Mutating a nanobody against a cupredoxin domain

The target is a cupredoxin domain-containing protein from Hyphomicrobiales.

Target sequence: MAVAFCGGALVAASPALAEDGPTLTLTVKDHKFDQAQPKAVANKPFTIIVKNLDQTPMEFESKSLRVEKIIKGGAEASFKIRALAPGKYKFEDEFHDKTAKGELVVE

Starting nanobody, numbered sequentially along the chain: QVQLVESGGGLVQPGGRLRLSCAASGFTFSTYLMQWYRQSPGTERELVAAISGKGNVTDYGDSVKGRFTISRDNAKTTVYLEMNSLKPEDTATYYCSAYGKVNSYWGRGTQVTVSS

Structure prediction before any mutation:
């Protein structure tokens, strides 16, 4: 089991956020996200952590959130998300998109 | 029929460079995640590098970050691994793998030996 941090939230070199703002954790198991319609607060930046509990690779992808990253089996990735207008923002695992998809509800 | 054919392996001194290629045929290359894995005798296969179908997103194993670069040419249906600053610990059989929405495929591997 690999414990690896990718991306920015745990990189010790940068005080990117003065506060560790809201964190949304999404978990993928059996090629399904644990939350189909997670929620975030509009007009405030936040962090998404995606944990891939499967042994197969995934590609977390959202055009509207402007994120795209390969997450190997057993690993996780962190994404700093800009302040978003109210709305719905689709996301998916590109390689299991029939089952592993969801919609972030920002309000 | 699907084929993944690795080439470019060989014997190289520590600190040297190699470029591996994996020529693919028999499937829609641009829709597959392409990966390089490696394995030494008596160990489990480990991920070396991965690249998205469009080629715009990559991932690397911790031990090779900064030294290896994965790339792909979708017109030539070929994925590459540029290996720089090679160490004896990089000695392994290197396998090309294609991971798609329905199927996955593996090549037969190419040997890389880093030794004086």

All structures and binding effects here are computed rather than measured.

Q: In the first trial, how would you describe the impact of Y99I on binding?

A: Strongly negative, most likely. The binder's Tyr99, in CDR3, lies against the target's Thr56, Pro57, Phe95 and His96 and hydrogen-bonds to His96. Isoleucine is hydrophobic but lacks both ring and hydroxyl, and the variant has no reliable placement on the target.

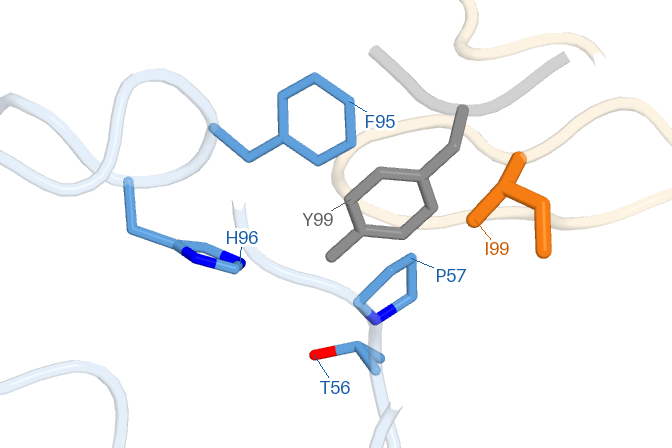
Y99I beside the target's Thr56, Pro57, Phe95 and His96, with the old side chain gray, the new one orange and target residues blue. The close-ups each come from a single predicted structure, whose polar contacts are dashed; the text goes by what most predictions agree on, which may be fewer bonds.

Q: Is the Y99S variant predicted to be the better binder here?

A: No, predicted far worse, and its binding position is uncertain. Serine keeps a hydroxyl but holds it close to the backbone, probably too far from the target's His96, and offers little surface for packing.

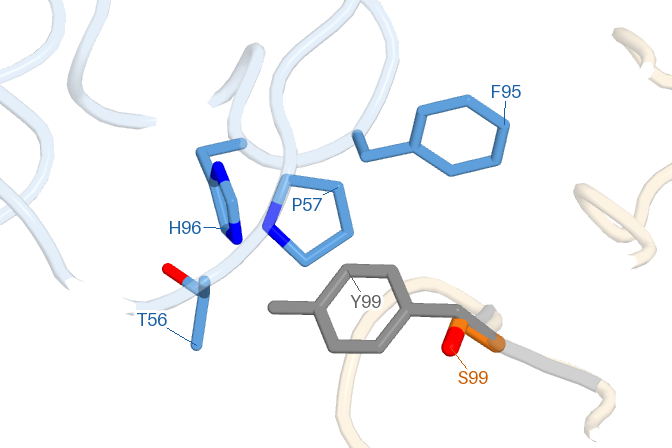
Y99S overlaid on the earlier pose, with the target's Thr56, Pro57, Phe95 and His96.

Q: Is binding predicted to be lost with Y32Q/L33I/Y99N?

A: Yes, predicted binding declines sharply, with no dependable pose. In the binder's CDR1, Tyr32 only grazes the target's Phe95, while Leu33 rests against its Pro57, Ile70 and Phe95. Losing Tyr99 could alone explain the result, so the CDR1 mutations cannot be judged.

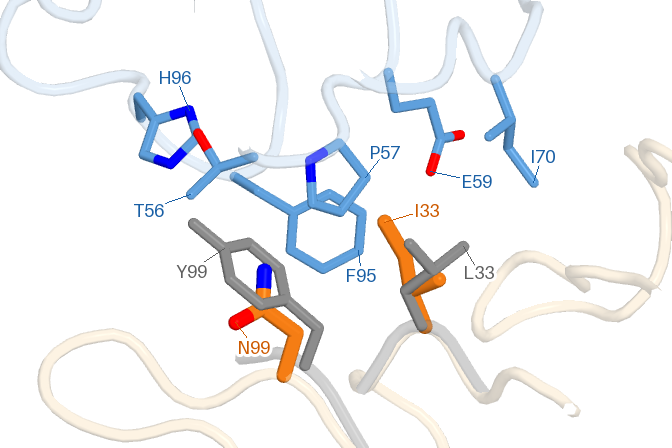
Y99N and L33I overlaid on the earlier pose, with the target's Thr56, Pro57, Glu59, Ile70, Phe95 and His96.

Q: What impact does D59V have on binding?

A: Negligible, most likely. The binder's Asp59, in CDR2, sits against the target's Ile70. Valine seems a more natural partner for that nonpolar side chain, but it reaches nothing new. The starting design remains the baseline.

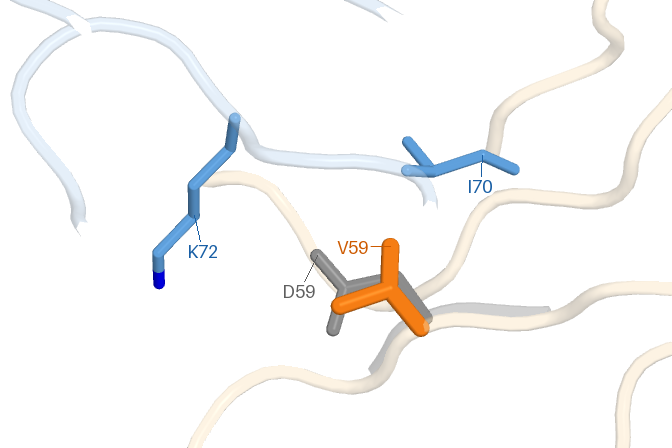
D59V near the target's Ile70 and Lys72.

Q: Is T31V predicted to bind better than the baseline?

A: No, predicted comparable, so it is not kept. The mutation swaps a hydroxyl for a methyl in CDR1. Both side chains only brush the target's Phe95, so there is probably little to gain or lose.

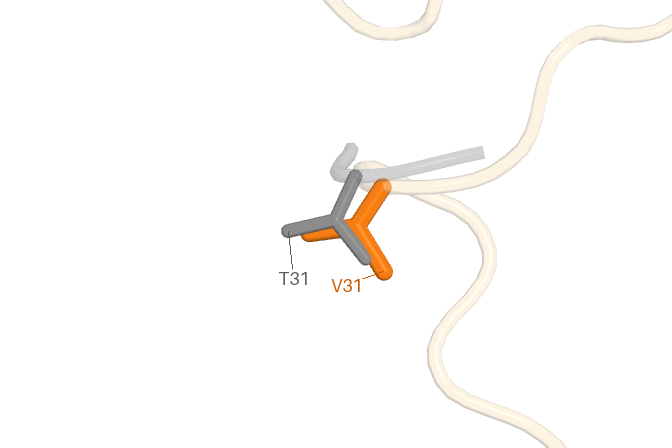
T31V, with no target residue close enough to draw.

Q: Does Y32F cost binding?

A: No, binding is predicted to be preserved. With or without its hydroxyl, this binder ring stays at the fringe of the target's Phe95. The baseline keeps Tyr32.

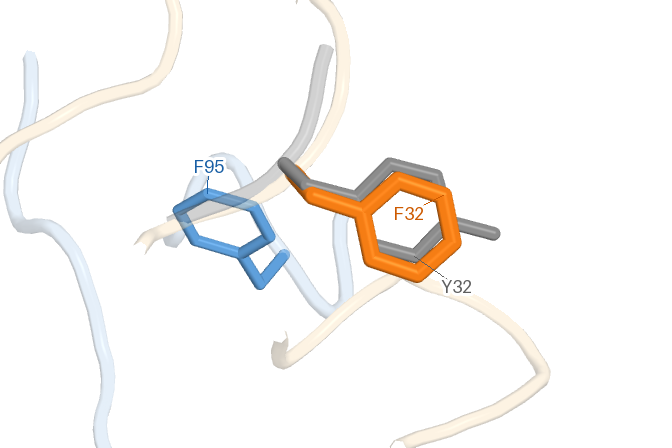
Y32F beside the target's Phe95.

Q: How would you describe the impact of S52I/T58V/Y99F?

A: Negative, most likely, and the pose is unreliable. In CDR2, the binder's Ser52 skims the target's Glu59 and Ile70, and its Thr58 skims Ile70. All three mutations remove a hydroxyl. That of Tyr99 is a plausible cause, given its bond to the target's His96, but this trial cannot separate them.

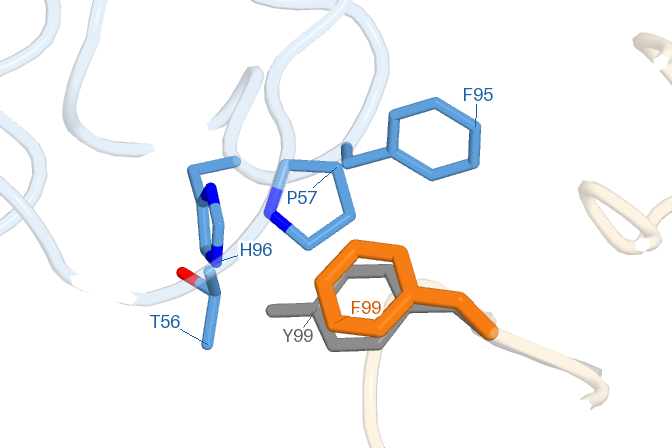
Y99F with the target's Thr56, Pro57, Phe95 and His96.

Q: Is L33F/S52K predicted to be the better binder?

A: No, predicted far worse, with no trustworthy placement. Phenylalanine may be too bulky for the spot that the binder's Leu33 fills among the target's Pro57, Ile70 and Phe95. Lysine could pair with the target's Glu59, but may not fit in place of a small serine. Either could be responsible.

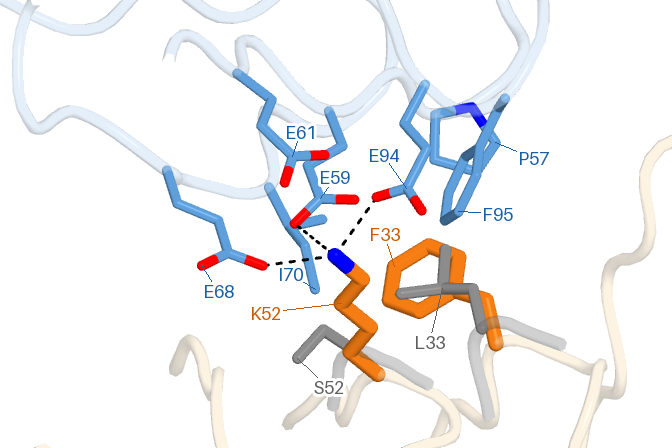
L33F and S52K among the target's Pro57, Glu59, Glu61, Glu68, Ile70, Glu94 and Phe95.

Q: Is binding expected to be lost with V57L/D59L?

A: No, a gain is predicted, and this becomes the baseline. In CDR2, the binder's Val57 lies along the target's Glu68, Lys69 and Ile70, and Leu57 also reaches its Glu59. The binder's Leu59 keeps the contact with Ile70 and adds the target's Lys72. The leucines probably cover more of this strand surface, where even charged side chains offer nonpolar stems to pack against.

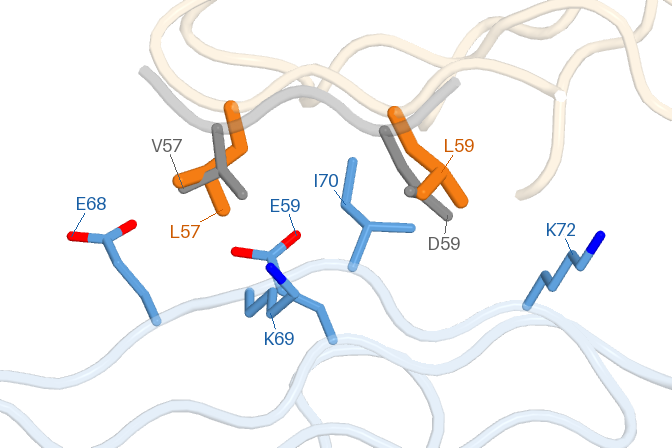
V57L and D59L against the target's Glu59, Glu68, Lys69, Ile70 and Lys72.

Q: What is the impact of L33E/G100Y on the new baseline?

A: Strongly negative, most likely, and the variant finds no convincing pose. Glutamate brings a charge to the position facing the target's nonpolar Pro57, Ile70 and Phe95. Tyrosine adds a large ring to CDR3, where the binder's Gly100 just grazes Phe95. Burying the charge or accommodating the ring could each be costly.

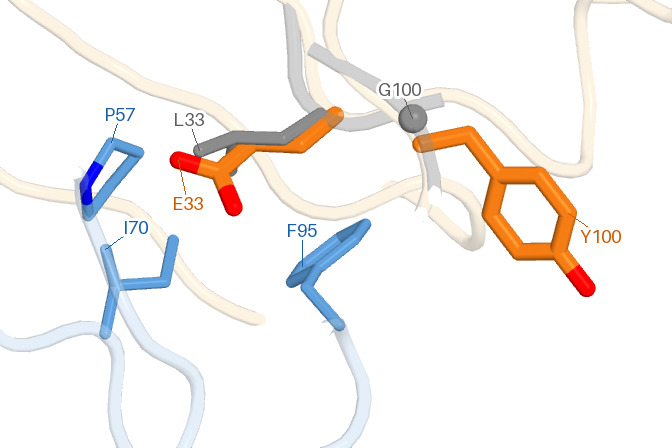
L33E and G100Y overlaid on the earlier pose, with the target's Pro57, Ile70 and Phe95.

Q: Is the L57A variant predicted to bind better?

A: No, predicted worse. Alanine keeps the contact with the target's Ile70 but loses its Glu59, Glu68 and Lys69. A new salt bridge between the binder's Lys54 and the target's Glu61 does not compensate. This single mutation suggests that the reach of Leu57 matters.

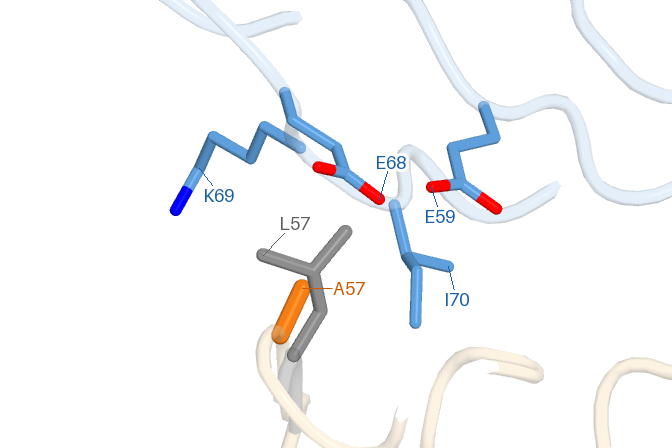
L57A with the target's Glu59, Glu68, Lys69 and Ile70.

Q: Is binding predicted to be lost with S52N/G100F?

A: Yes, predicted binding declines steeply. The binder's Asn52, like serine, hardly meets the target's Glu59 and Ile70. Its Phe100 does settle against the target's Phe95, but its Lys101 loses contact with that same ring. The new bulk may displace a useful neighbour or strain a loop that needs glycine, though S52N could also contribute.

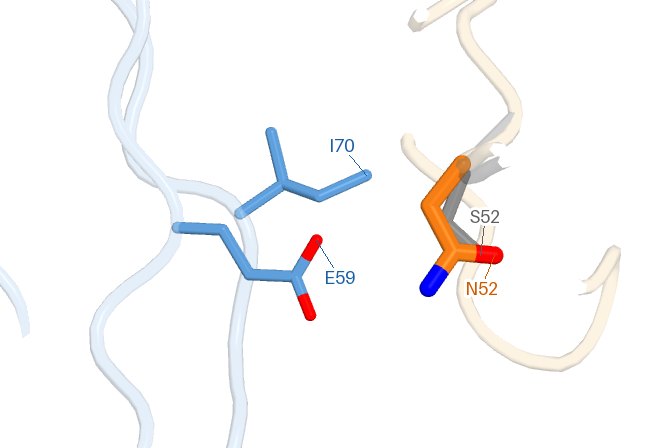
S52N near the target's Glu59 and Ile70, with the old binder overlaid on the new pose.

Q: How would you describe the impact of T31D/N56D/Y99G?

A: Strongly negative, most likely, with an uncertain pose. Glycine removes the binder's Tyr99 side chain altogether. In CDR2, its Asn56 hydrogen-bonds to the target's Glu68, which aspartate would probably repel. The binder's position 31 is peripheral, making T31D the least likely cause.

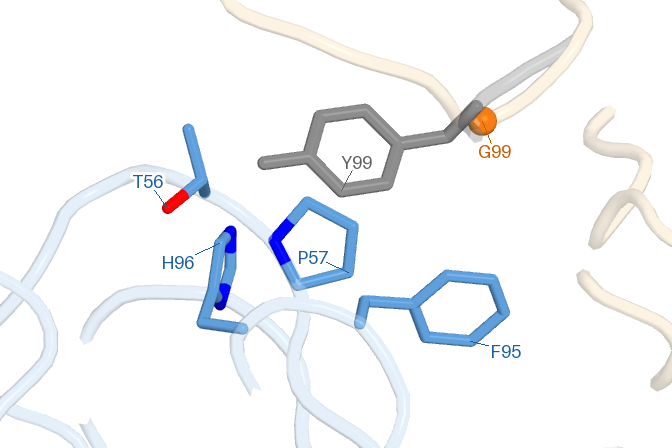
Y99G overlaid on the earlier pose, with the target's Thr56, Pro57, Phe95 and His96.

Q: Is Q35L predicted to be the better binder?

A: Yes, predicted better, and Leu35 joins the baseline. This binder position, at the end of CDR1, makes only glancing contact with the target's Pro57 before and after, so contacts do not explain the gain. Leucine may suit the proline's nonpolar surroundings or support the nearby loops.

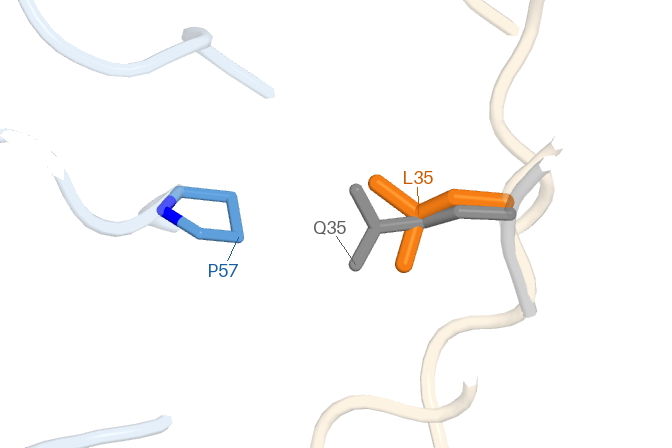
Q35L near the target's Pro57.

Q: Does L35I/Y99F cost binding?

A: Yes, binding is predicted to decline. The binder's Ile35 skims the target's Pro57 just as leucine does. Its Phe99 still lies against the target's Thr56, Pro57 and Phe95, but loses both packing and hydrogen bonding with His96. That points to the missing hydroxyl, without clearing L35I.

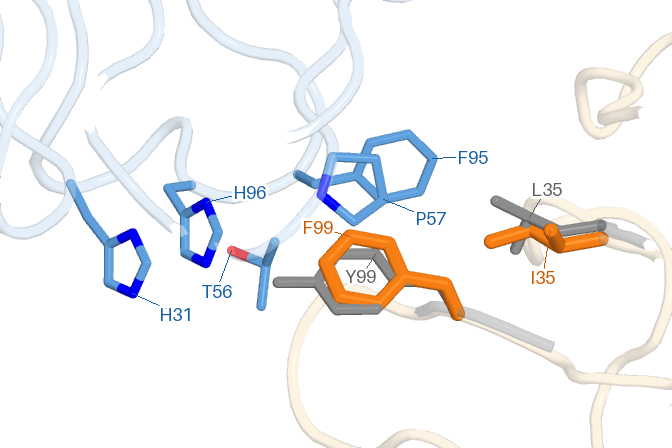
Y99F and L35I with the target's His31, Thr56, Pro57, Phe95 and His96.

Q: What impact does L59D/Y99F have?

A: Strongly negative, most likely. The binder's Phe99 again loses the target's His96, while its restored Asp59 keeps the target's Ile70 but gives up Lys72. The drop exceeds that in the previous trial, hinting that Leu59 contributes, although the two variants also differ at position 35.

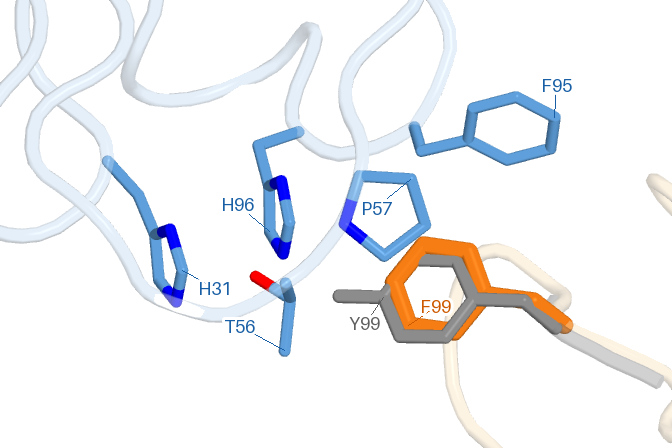
Y99F beside the target's His31, Thr56, Pro57, Phe95 and His96.

Q: Is T31R/L33I/Y99S predicted to bind better than the baseline?

A: No, predicted far worse, and it cannot be placed reliably. Y99S alone causes a large predicted loss in the starting design and probably does so here. That masks any effect of a long, charged arginine at the binder's edge, or of isoleucine's different branching against the target's Pro57, Ile70 and Phe95.

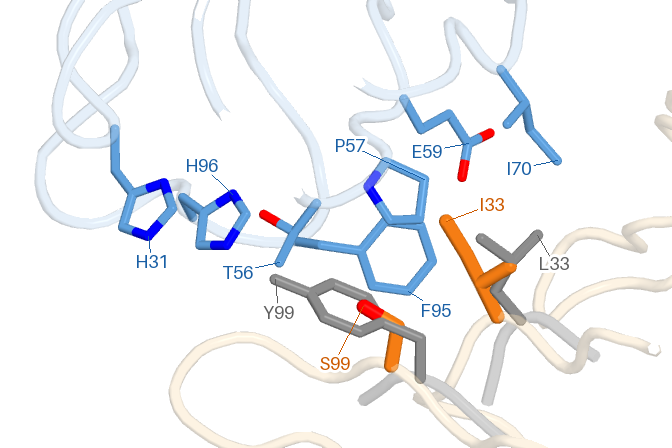
Y99S and L33I with the target's His31, Thr56, Pro57, Glu59, Ile70, Phe95 and His96.

Q: Is binding expected to be lost with S52A/Y99F?

A: Yes, predicted binding declines. The binder's Ala52 keeps serine's faint contact with the target's Glu59 and Ile70, while its Phe99 once more loses the target's His96. Y99F is never tried alone, but its predicted losses alongside different partners implicate the tyrosine hydroxyl.

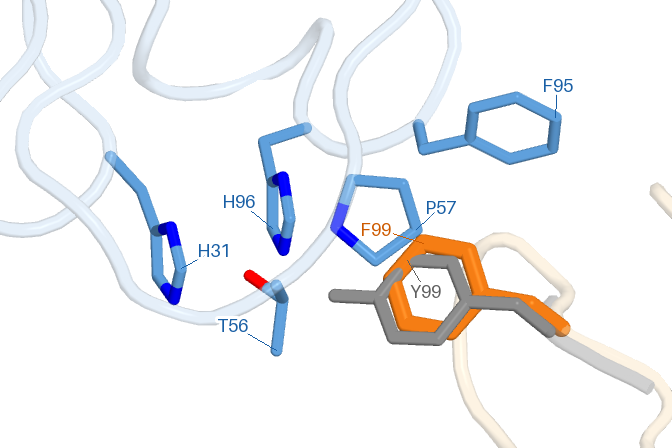
Y99F among the target's His31, Thr56, Pro57, Phe95 and His96.

Q: How would you describe the impact of T58L/K101R/N103G?

A: Positive, most likely, and all three mutations enter the baseline. In CDR3, the binder's Lys101 lies against the target's Glu94 and Phe95 and forms a salt bridge with its Asp97. Arg101 keeps the Phe95 contact and that bridge, and adds a salt bridge to Glu94 and a hydrogen bond to its backbone. Arginine's broad charged tip can serve several partners at once, making it the likeliest source of the gain, though it is not tried alone. The binder's position 58 still only brushes the target's Ile70, and its position 103 makes no lasting contact before or after.

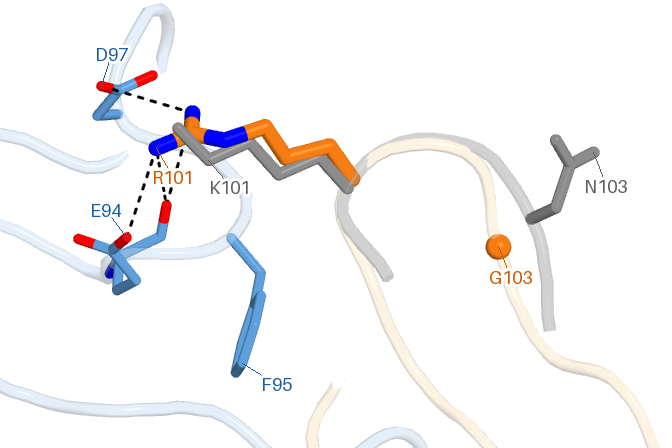
K101R and N103G with the target's Glu94, Phe95 and Asp97.

The best design overall carries Q35L/V57L/T58L/D59L/K101R/N103G. It is predicted to bind far better than the starting nanobody, with a confidently modelled interface.

Final sequence: QVQLVESGGGLVQPGGRLRLSCAASGFTFSTYLMLWYRQSPGTERELVAAISGKGNLLLYGDSVKGRFTISRDNAKTTVYLEMNSLKPEDTATYYCSAYGRVGSYWGRGTQVTVSS

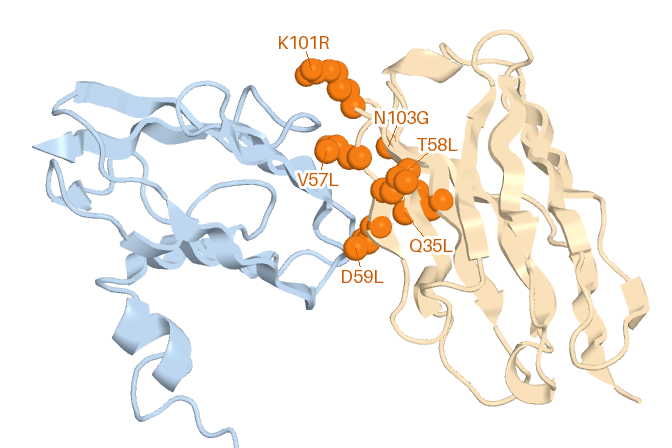
The whole final complex, with the target pale blue, the binder pale orange and the side chains that differ from the start as orange spheres.

On the target's loops, the predictions favor tyrosine at binder position 99. In the final model its ring rests against the target's Thr56, Pro57 and Phe95, and it hydrogen-bonds to Thr56 and His96. They also favor a positive side chain at binder position 101, apparently best as arginine, to engage the target's Glu94 and Asp97.

Around the target's Ile70, they favor nonpolar side chains with enough reach. The binder's Leu57 spans the strand surface, its Ala50 and Leu59 meet Ile70, and its Leu33 links Ile70 to Pro57 and Phe95. The final model no longer shows Leu59 against the target's Lys72, which the binder's framework Leu47 covers. The binder's Asn56 supplies a neutral hydrogen bond to the target's Glu68, and leucine is favored over glutamine at binder position 35.

The predictions argue most clearly against replacing the binder's Tyr99 or trimming its Leu57 to alanine. Bulk or charge at binder position 33, larger residues at 52 and aromatic rings at 100 also look unfavorable, though these appear only in combinations. Conservative mutations at the binder's peripheral positions 31 and 32 are predicted to make little difference.